# Shaping a minibinder against a PIN domain protein

The target is a PIN domain-containing protein from Gemmataceae, and the sequence shown may be just one domain of it. The site is a mostly helical surface, bordered by a strand and a loop, that mixes nonpolar and charged side chains.

Target sequence: MALYLLDTTTLTLLQRRHTRVTAAVVAHATDTLGVTTVNVEEVVGGWFALLRRAKTTTQEGQAAQALADAMGLLARFAVLPTTEAALDRFDRLVKLKLNVGKMDLKMAAVALEVGATVVTNNARDFARVPGLSWEDWAV

Starting binder, 64 residues: RMSERSLEILLEAARLFAELYRRNFRRSGNRELFEEIKDMFKDELKEFGGDDEDIERLERIFRR

The binder's first helix initially runs from target Glu60 past Leu67 and Met71 to Val79. Its second lies along target Thr37, Glu41, Val44, Phe48 and Arg52. Each trial mutates the best design so far, called the reference, and is compared with it. All structures and effects on binding are computed estimates, untested by experiment.

## 1. N30L

What happens when the binder's loop residue Asn30 becomes leucine?

Result: The design ranks better and becomes the reference. Asn30 only grazes target Thr37, Val79 and Pro81, whereas leucine settles against Thr37 and Val79. A nonpolar side chain probably suits this patch better than an amide.

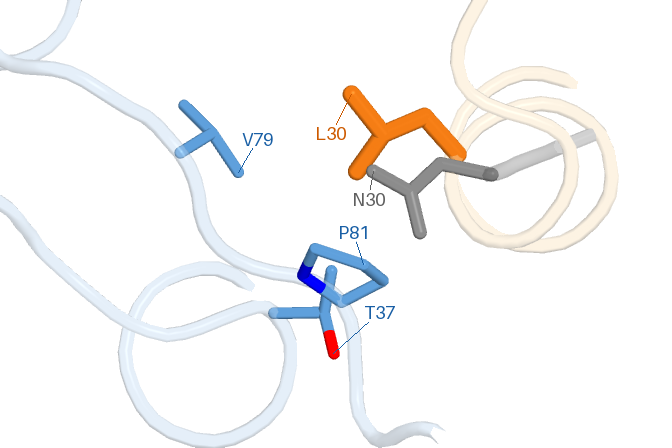
N30L beside target Thr37, Val79 and Pro81, with the old side chain gray, the new one orange and target residues blue. The close-ups each come from a single predicted structure, whose polar contacts are dashed; the text goes by what most predictions agree on, which may be fewer bonds.

## 2. L20I and R23Y

How does the first helix take isoleucine at 20 together with tyrosine at 23?

Result: The pair ranks far worse and is dropped. In the reference, Leu20 rests against target Leu74, and Arg23 hydrogen-bonds to the backbone of target Ala75. The variant cannot be placed reliably, and this trial alone cannot divide the blame.

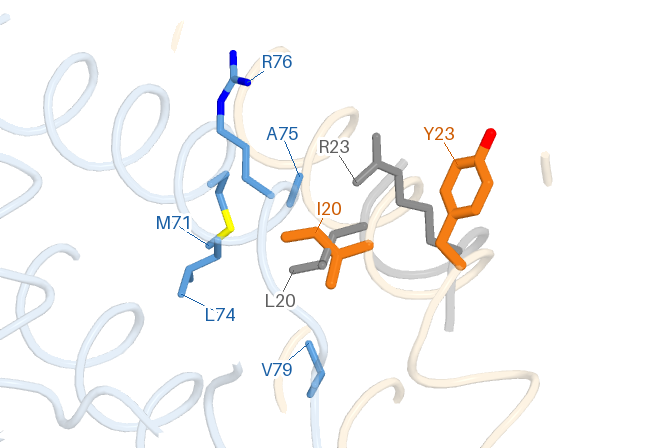
L20I and R23Y near target Met71, Leu74, Ala75, Arg76 and Val79.

## 3. L10M

What does flexible methionine do in place of Leu10 in the first helix?

Result: L10M is expected to hurt, so leucine stays. Leu10 brushes target Phe48, Leu51, Ala64 and Leu67, while methionine brushes only Leu51. Binder Ser6 also loses its hydrogen bond to the backbone of target Gly61. Branched leucine may fill this space better.

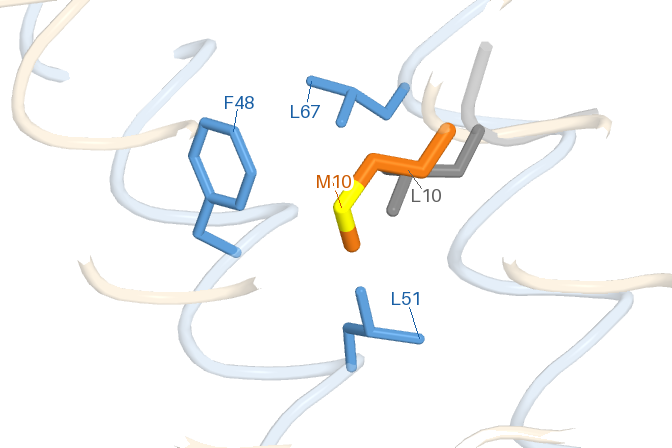
L10M with target Phe48, Leu51 and Leu67.

## 4. F41L

Can leucine stand in for Phe41 in the second helix?

Result: It ranks far worse and is discarded. The ring of Phe41 touches target Phe48, Leu67 and Met71, and with leucine no dependable binding position emerges. The smaller side chain is presumably unable to span this nonpolar patch.

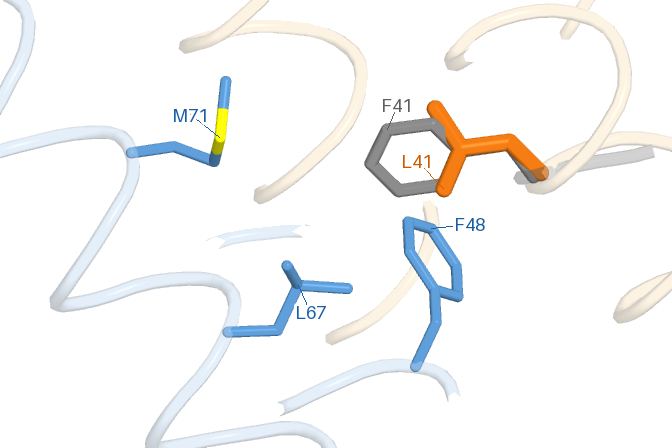
F41L facing target Phe48, Leu67 and Met71.

## 5. R23Y

What does tyrosine at binder position 23 do on its own?

Result: R23Y is expected to hurt greatly, and Arg23 stays. The placement again becomes uncertain, perhaps because a rigid ring cannot reproduce arginine's hydrogen bond to the backbone of target Ala75. This mutation is enough to account for trial 2, leaving the effect of L20I unknown.

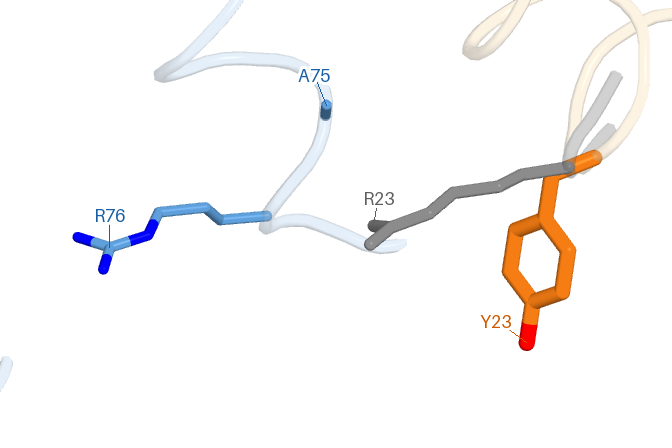
R23Y beside target Ala75 and Arg76.

## 6. F48Y

What comes of adding a hydroxyl to the binder's Phe48, in the second helix?

Result: The variant ranks worse and is set aside. Tyrosine keeps the ring's contact with target Leu51 and adds a hydrogen bond to that residue's backbone. The contacts do not explain the decline, though taking a hydroxyl out of water may cost more than the bond repays.

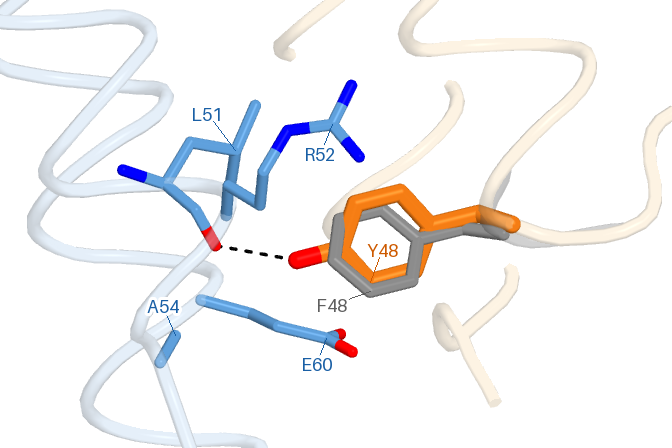
F48Y near target Leu51, Arg52, Ala54 and Glu60.

## 7. L33Y

How does tyrosine compare with Leu33 in the second helix?

Result: It ranks far worse, so Leu33 remains. Leucine nestles among target Thr37, Val40 and Glu41, while the tyrosine variant yields no trustworthy arrangement. The larger ring may simply not fit.

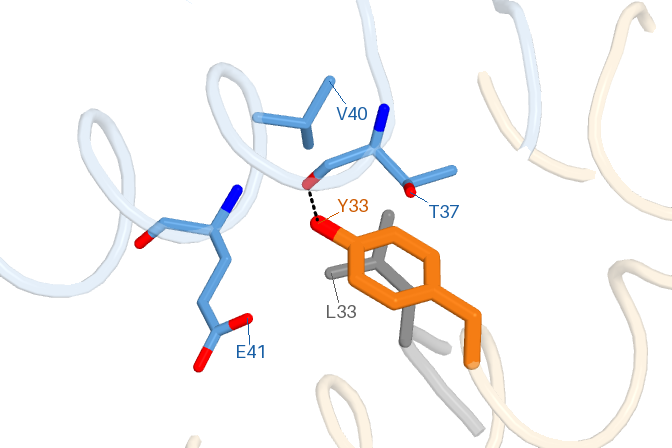
L33Y with target Thr37, Val40 and Glu41.

## 8. S6I and N24H

What follows when Ser6 becomes isoleucine and Asn24 becomes histidine, at opposite ends of the first helix?

Result: Together they are expected to help, and both enter the reference. Ile6 gives up serine's hydrogen bond to the backbone of target Gly61, keeps contact with Glu60 and reaches Leu51. His24 leans on target Ala75, whereas asparagine touched Val79.

The whole binder repositions. Its Arg5 forms a salt bridge with target Glu60, and its Ile9 trades target Gln65 for Leu51 and Glu60. Binder Ala13 leaves target Ala68, and binder Phe41 leaves target Leu67. The gain may come from this new seating, and neither mutation can be credited alone.

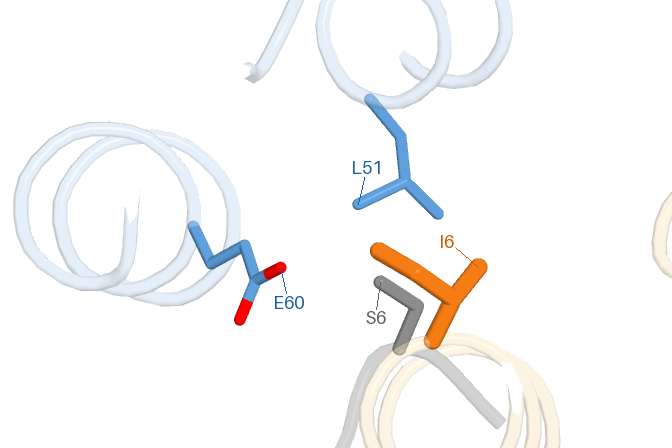
S6I beside target Leu51 and Glu60, with the old binder overlaid on the new pose.

## 9. M40H

What does histidine do in place of Met40 in the second helix?

Result: M40H ranks far worse and is not kept. Methionine stretches across target Glu41, Val44 and Phe48, but histidine meets only Phe48. Binder Glu36 and Ile37 also lose touch with target Glu41, and Ile6 with target Leu51. A shorter, polar ring seems a poor match for this surface.

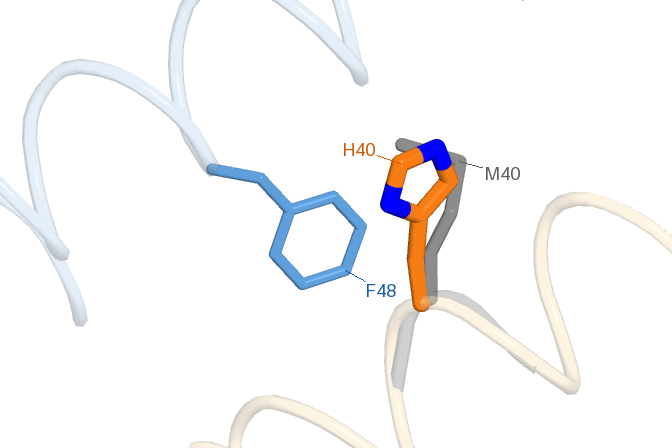
M40H against target Phe48, with the old binder overlaid on the new pose.

## 10. L30W

How does the binder's loop respond to tryptophan at position 30?

Result: The mutation is expected to hurt, and Leu30 stays. Leucine now contacts target Val79 and Pro81, while tryptophan retains only Val79, and nearby binder Leu33 parts from target Glu41. Taken with trial 1, this suggests a preference for a nonpolar side chain of moderate size.

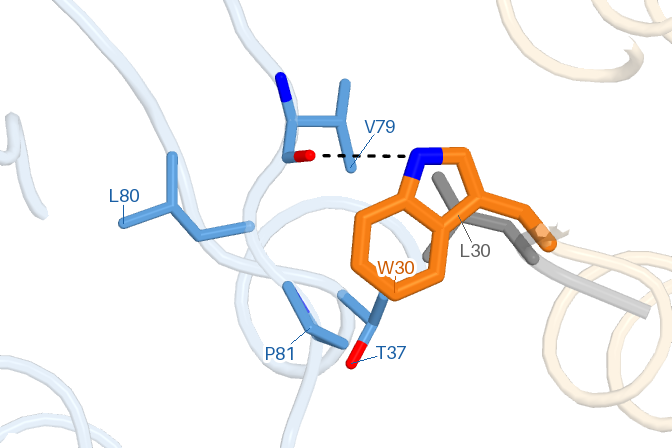
L30W near target Thr37, Val79, Leu80 and Pro81.

## 11. I6F

What changes with phenylalanine in place of the binder's Ile6?

Result: The design ranks worse, so isoleucine is retained. The ring keeps target Leu51 but loses Glu60. Binder Arg5 moves closer against Glu60, while binder Leu10 comes away from Leu51. The extra bulk may disturb how neighboring side chains fit.

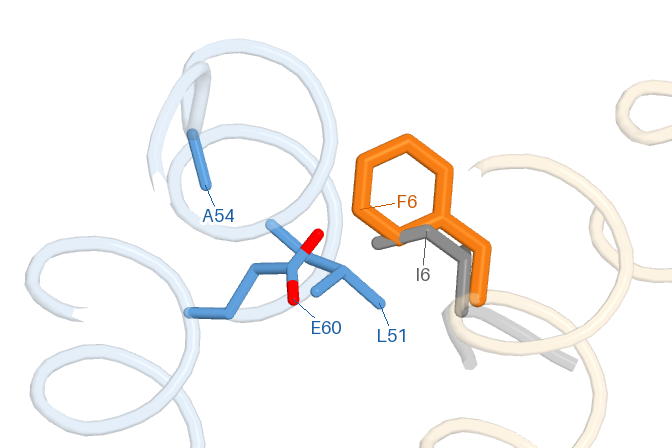
I6F with target Leu51, Ala54 and Glu60.

## 12. L30M and E44K

What is the joint effect of methionine at loop position 30 and lysine at position 44 in the second helix?

Result: They are expected to hurt badly, and neither is adopted. In the reference, Leu30 covers target Val79 and Pro81, while Glu44 touches target Phe48 and forms a salt bridge with Arg52. The variant has no reliable placement. Repulsion between lysine and Arg52 is a plausible cause, but L30M may contribute.

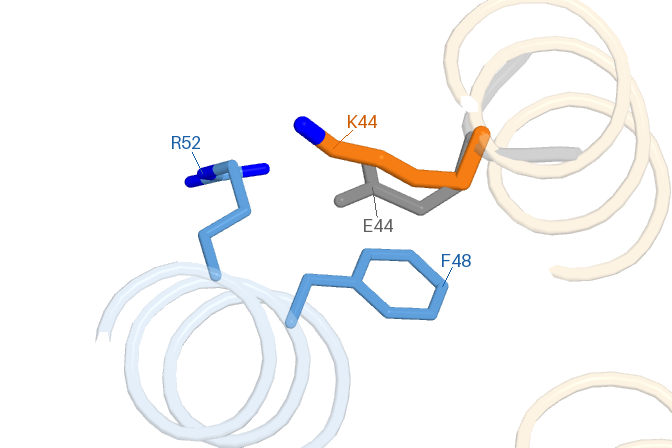
E44K near target Phe48 and Arg52, with the variant overlaid on the earlier design's pose.

## 13. R5E

What happens when the charge of Arg5, early in the first helix, is reversed?

Result: R5E ranks far worse and is rejected. The salt bridge to target Glu60 disappears, and glutamate finds no lasting partner. The binder moves: Ile6 and Ile9 leave target Leu51, while Ala13, Arg23 and His24 engage target Ala68, Ala75 and Val79, respectively. The charge pair probably helps hold the seating reached in trial 8.

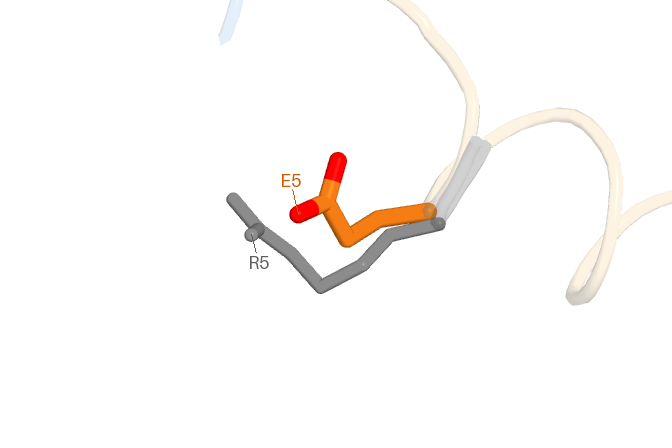
R5E, with the old binder overlaid on the new pose and no target residue near enough to draw.

## 14. F25Q

How does glutamine fare in place of the binder's loop residue Phe25?

Result: It is expected to hurt greatly, so Phe25 stays. The ring lies against target Val79, whereas glutamine makes no consistent contact. The binder slides, gaining contacts with target Thr57, Ala64 and Ala68 but losing the Arg5 salt bridge and the hold of Ile6 and Ile9 on target Leu51. Nonpolar contact in the loop apparently steadies even the far end of the helix.

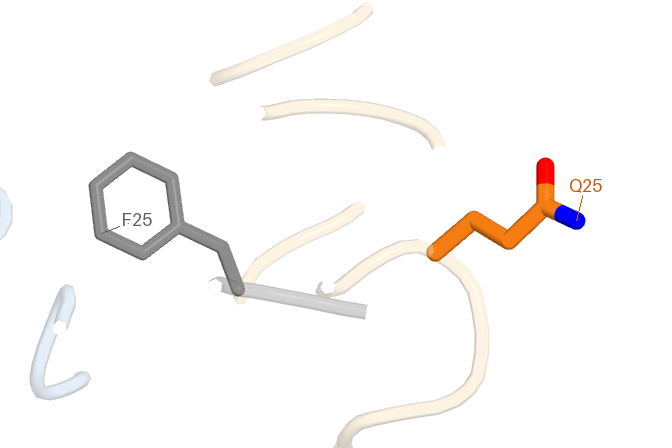
F25Q, with the old binder overlaid on the new pose and no target residue within drawing range.

## 15. H24N

What if binder position 24 returns to asparagine while Ile6 stays?

Result: The reversal ranks far worse, and His24 remains. Without histidine against target Ala75, the complex cannot be modeled with confidence. Asparagine was tolerated alongside Ser6, so the need for histidine seems to depend on context. S6I alone does not deliver the gain of trial 8.

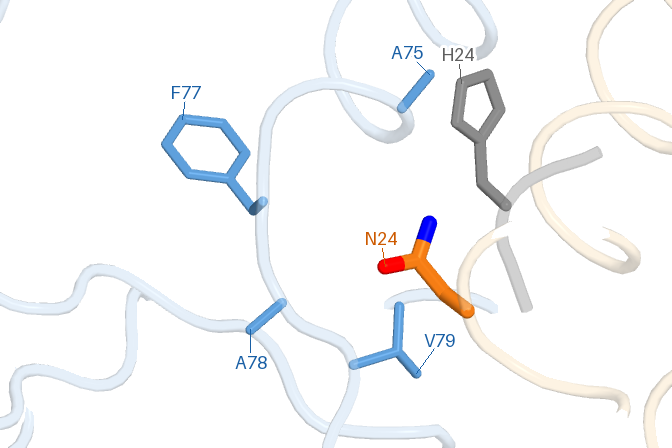
H24N near target Ala75, Phe77, Ala78 and Val79.

## 16. H24N and L30N

What if binder positions 24 and 30 both return to asparagine?

Result: This combination ranks far worse and is dropped. Asn24 exchanges histidine's contact with target Ala75 for contact and a backbone hydrogen bond with Val79. Asn30 touches target Thr37 instead of Val79 and Pro81. The binder reseats, making some new contacts, but Arg5 loses its salt bridge and Ile9 leaves target Leu51 and Glu60. The new hydrogen bond evidently does not compensate.

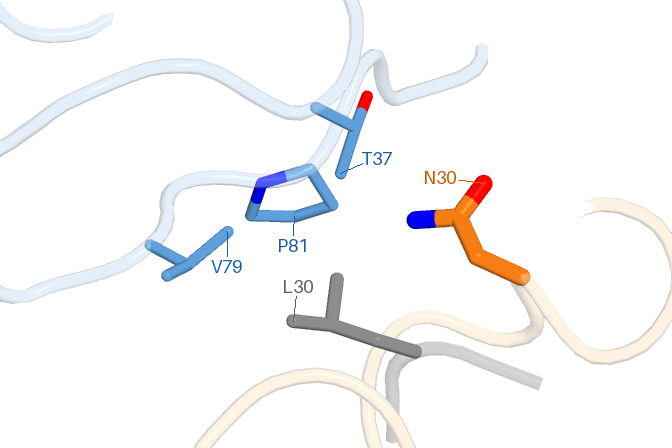
L30N with target Thr37, Val79 and Pro81.

## 17. E36N

What does asparagine do in place of Glu36 in the second helix?

Result: E36N is expected to help and joins the reference. Glu36 sits close to target Glu41, putting negative charges side by side, whereas neutral asparagine hydrogen-bonds to it. Binder Leu20 also gains contact with target Met71. Exchanging repulsion for a hydrogen bond is the likely benefit.

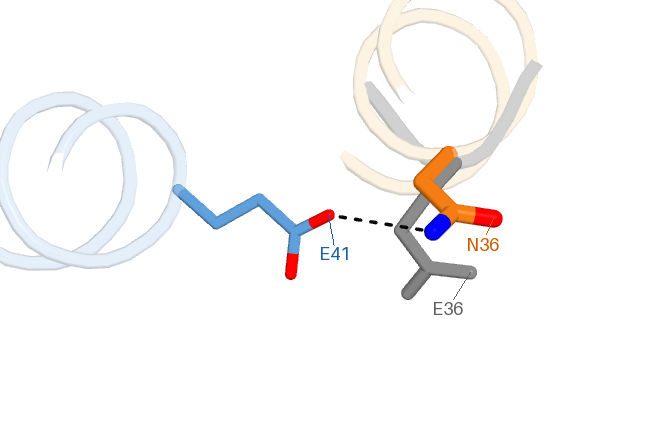
E36N beside target Glu41.

## 18. E19A

What is the effect of trimming Glu19 in the first helix to alanine?

Result: The variant ranks about the same, and the reference keeps Glu19. Neither side chain engages the target persistently, which fits the lack of change.

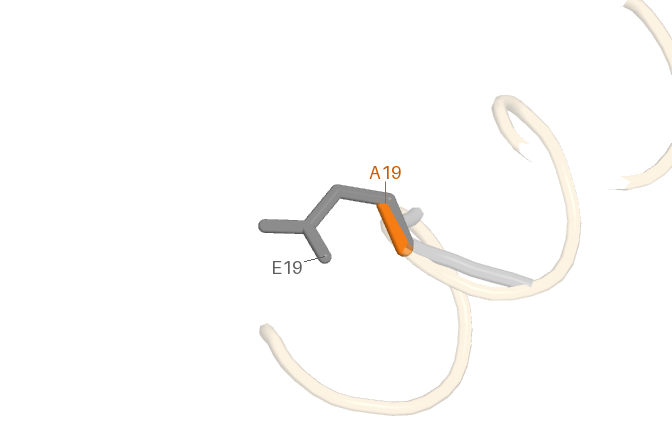
E19A, with no target residue close enough to show.

## The best design

The design from trial 17 is the best overall, carrying S6I, N24H, N30L and E36N. It ranks far better than the start, and its interface is predicted with confidence.

Final binder: RMSERILEILLEAARLFAELYRRHFRRSGLRELFENIKDMFKDELKEFGGDDEDIERLERIFRR

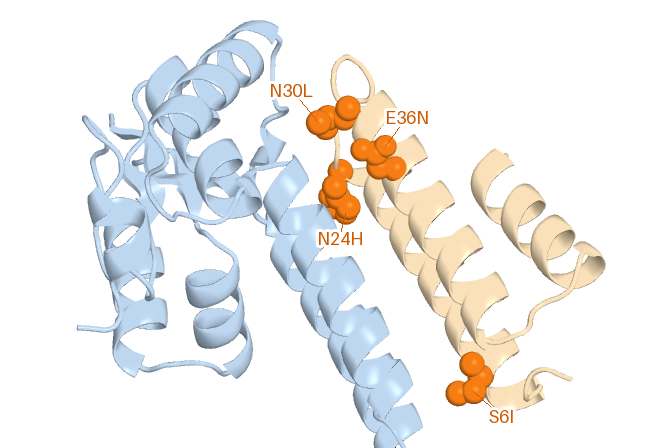
The final complex, with the target pale blue, the binder pale orange and side chains that differ from the start as orange spheres.

## What this target wants from a binder

The predictions favor well-fitted nonpolar side chains across the middle of the site. Binder Ile6, Ile9 and Leu10 gather around target Trp47, Leu51 and Glu60, with branched side chains preferred at 6 and 10. Target Phe48 is met by the binder's long Met40 and aromatic Phe41, and the binder's own Phe48 does better without a hydroxyl. Binder Phe17 and Leu20 cover target Met71, though neither was tested alone.

Around the loop, the models favor Phe25 against target Val79, medium-sized leucines at binder positions 30 and 33, and His24 against target Ala75 when Ile6 is present. Binder Arg23 is preferred to tyrosine, although its hydrogen bond is not part of the final interface.

At the charged edges, they favor positive Arg5 opposite target Glu60, neutral Asn36 beside target Glu41 and, less certainly, negative Glu44 opposite target Arg52. They argue against facing like charges, bulky rings at binder positions 6, 30 and 33, polar replacements at 25 and 40, and a smaller side chain at 41. An added hydrogen bond is not by itself a sign of stronger predicted binding.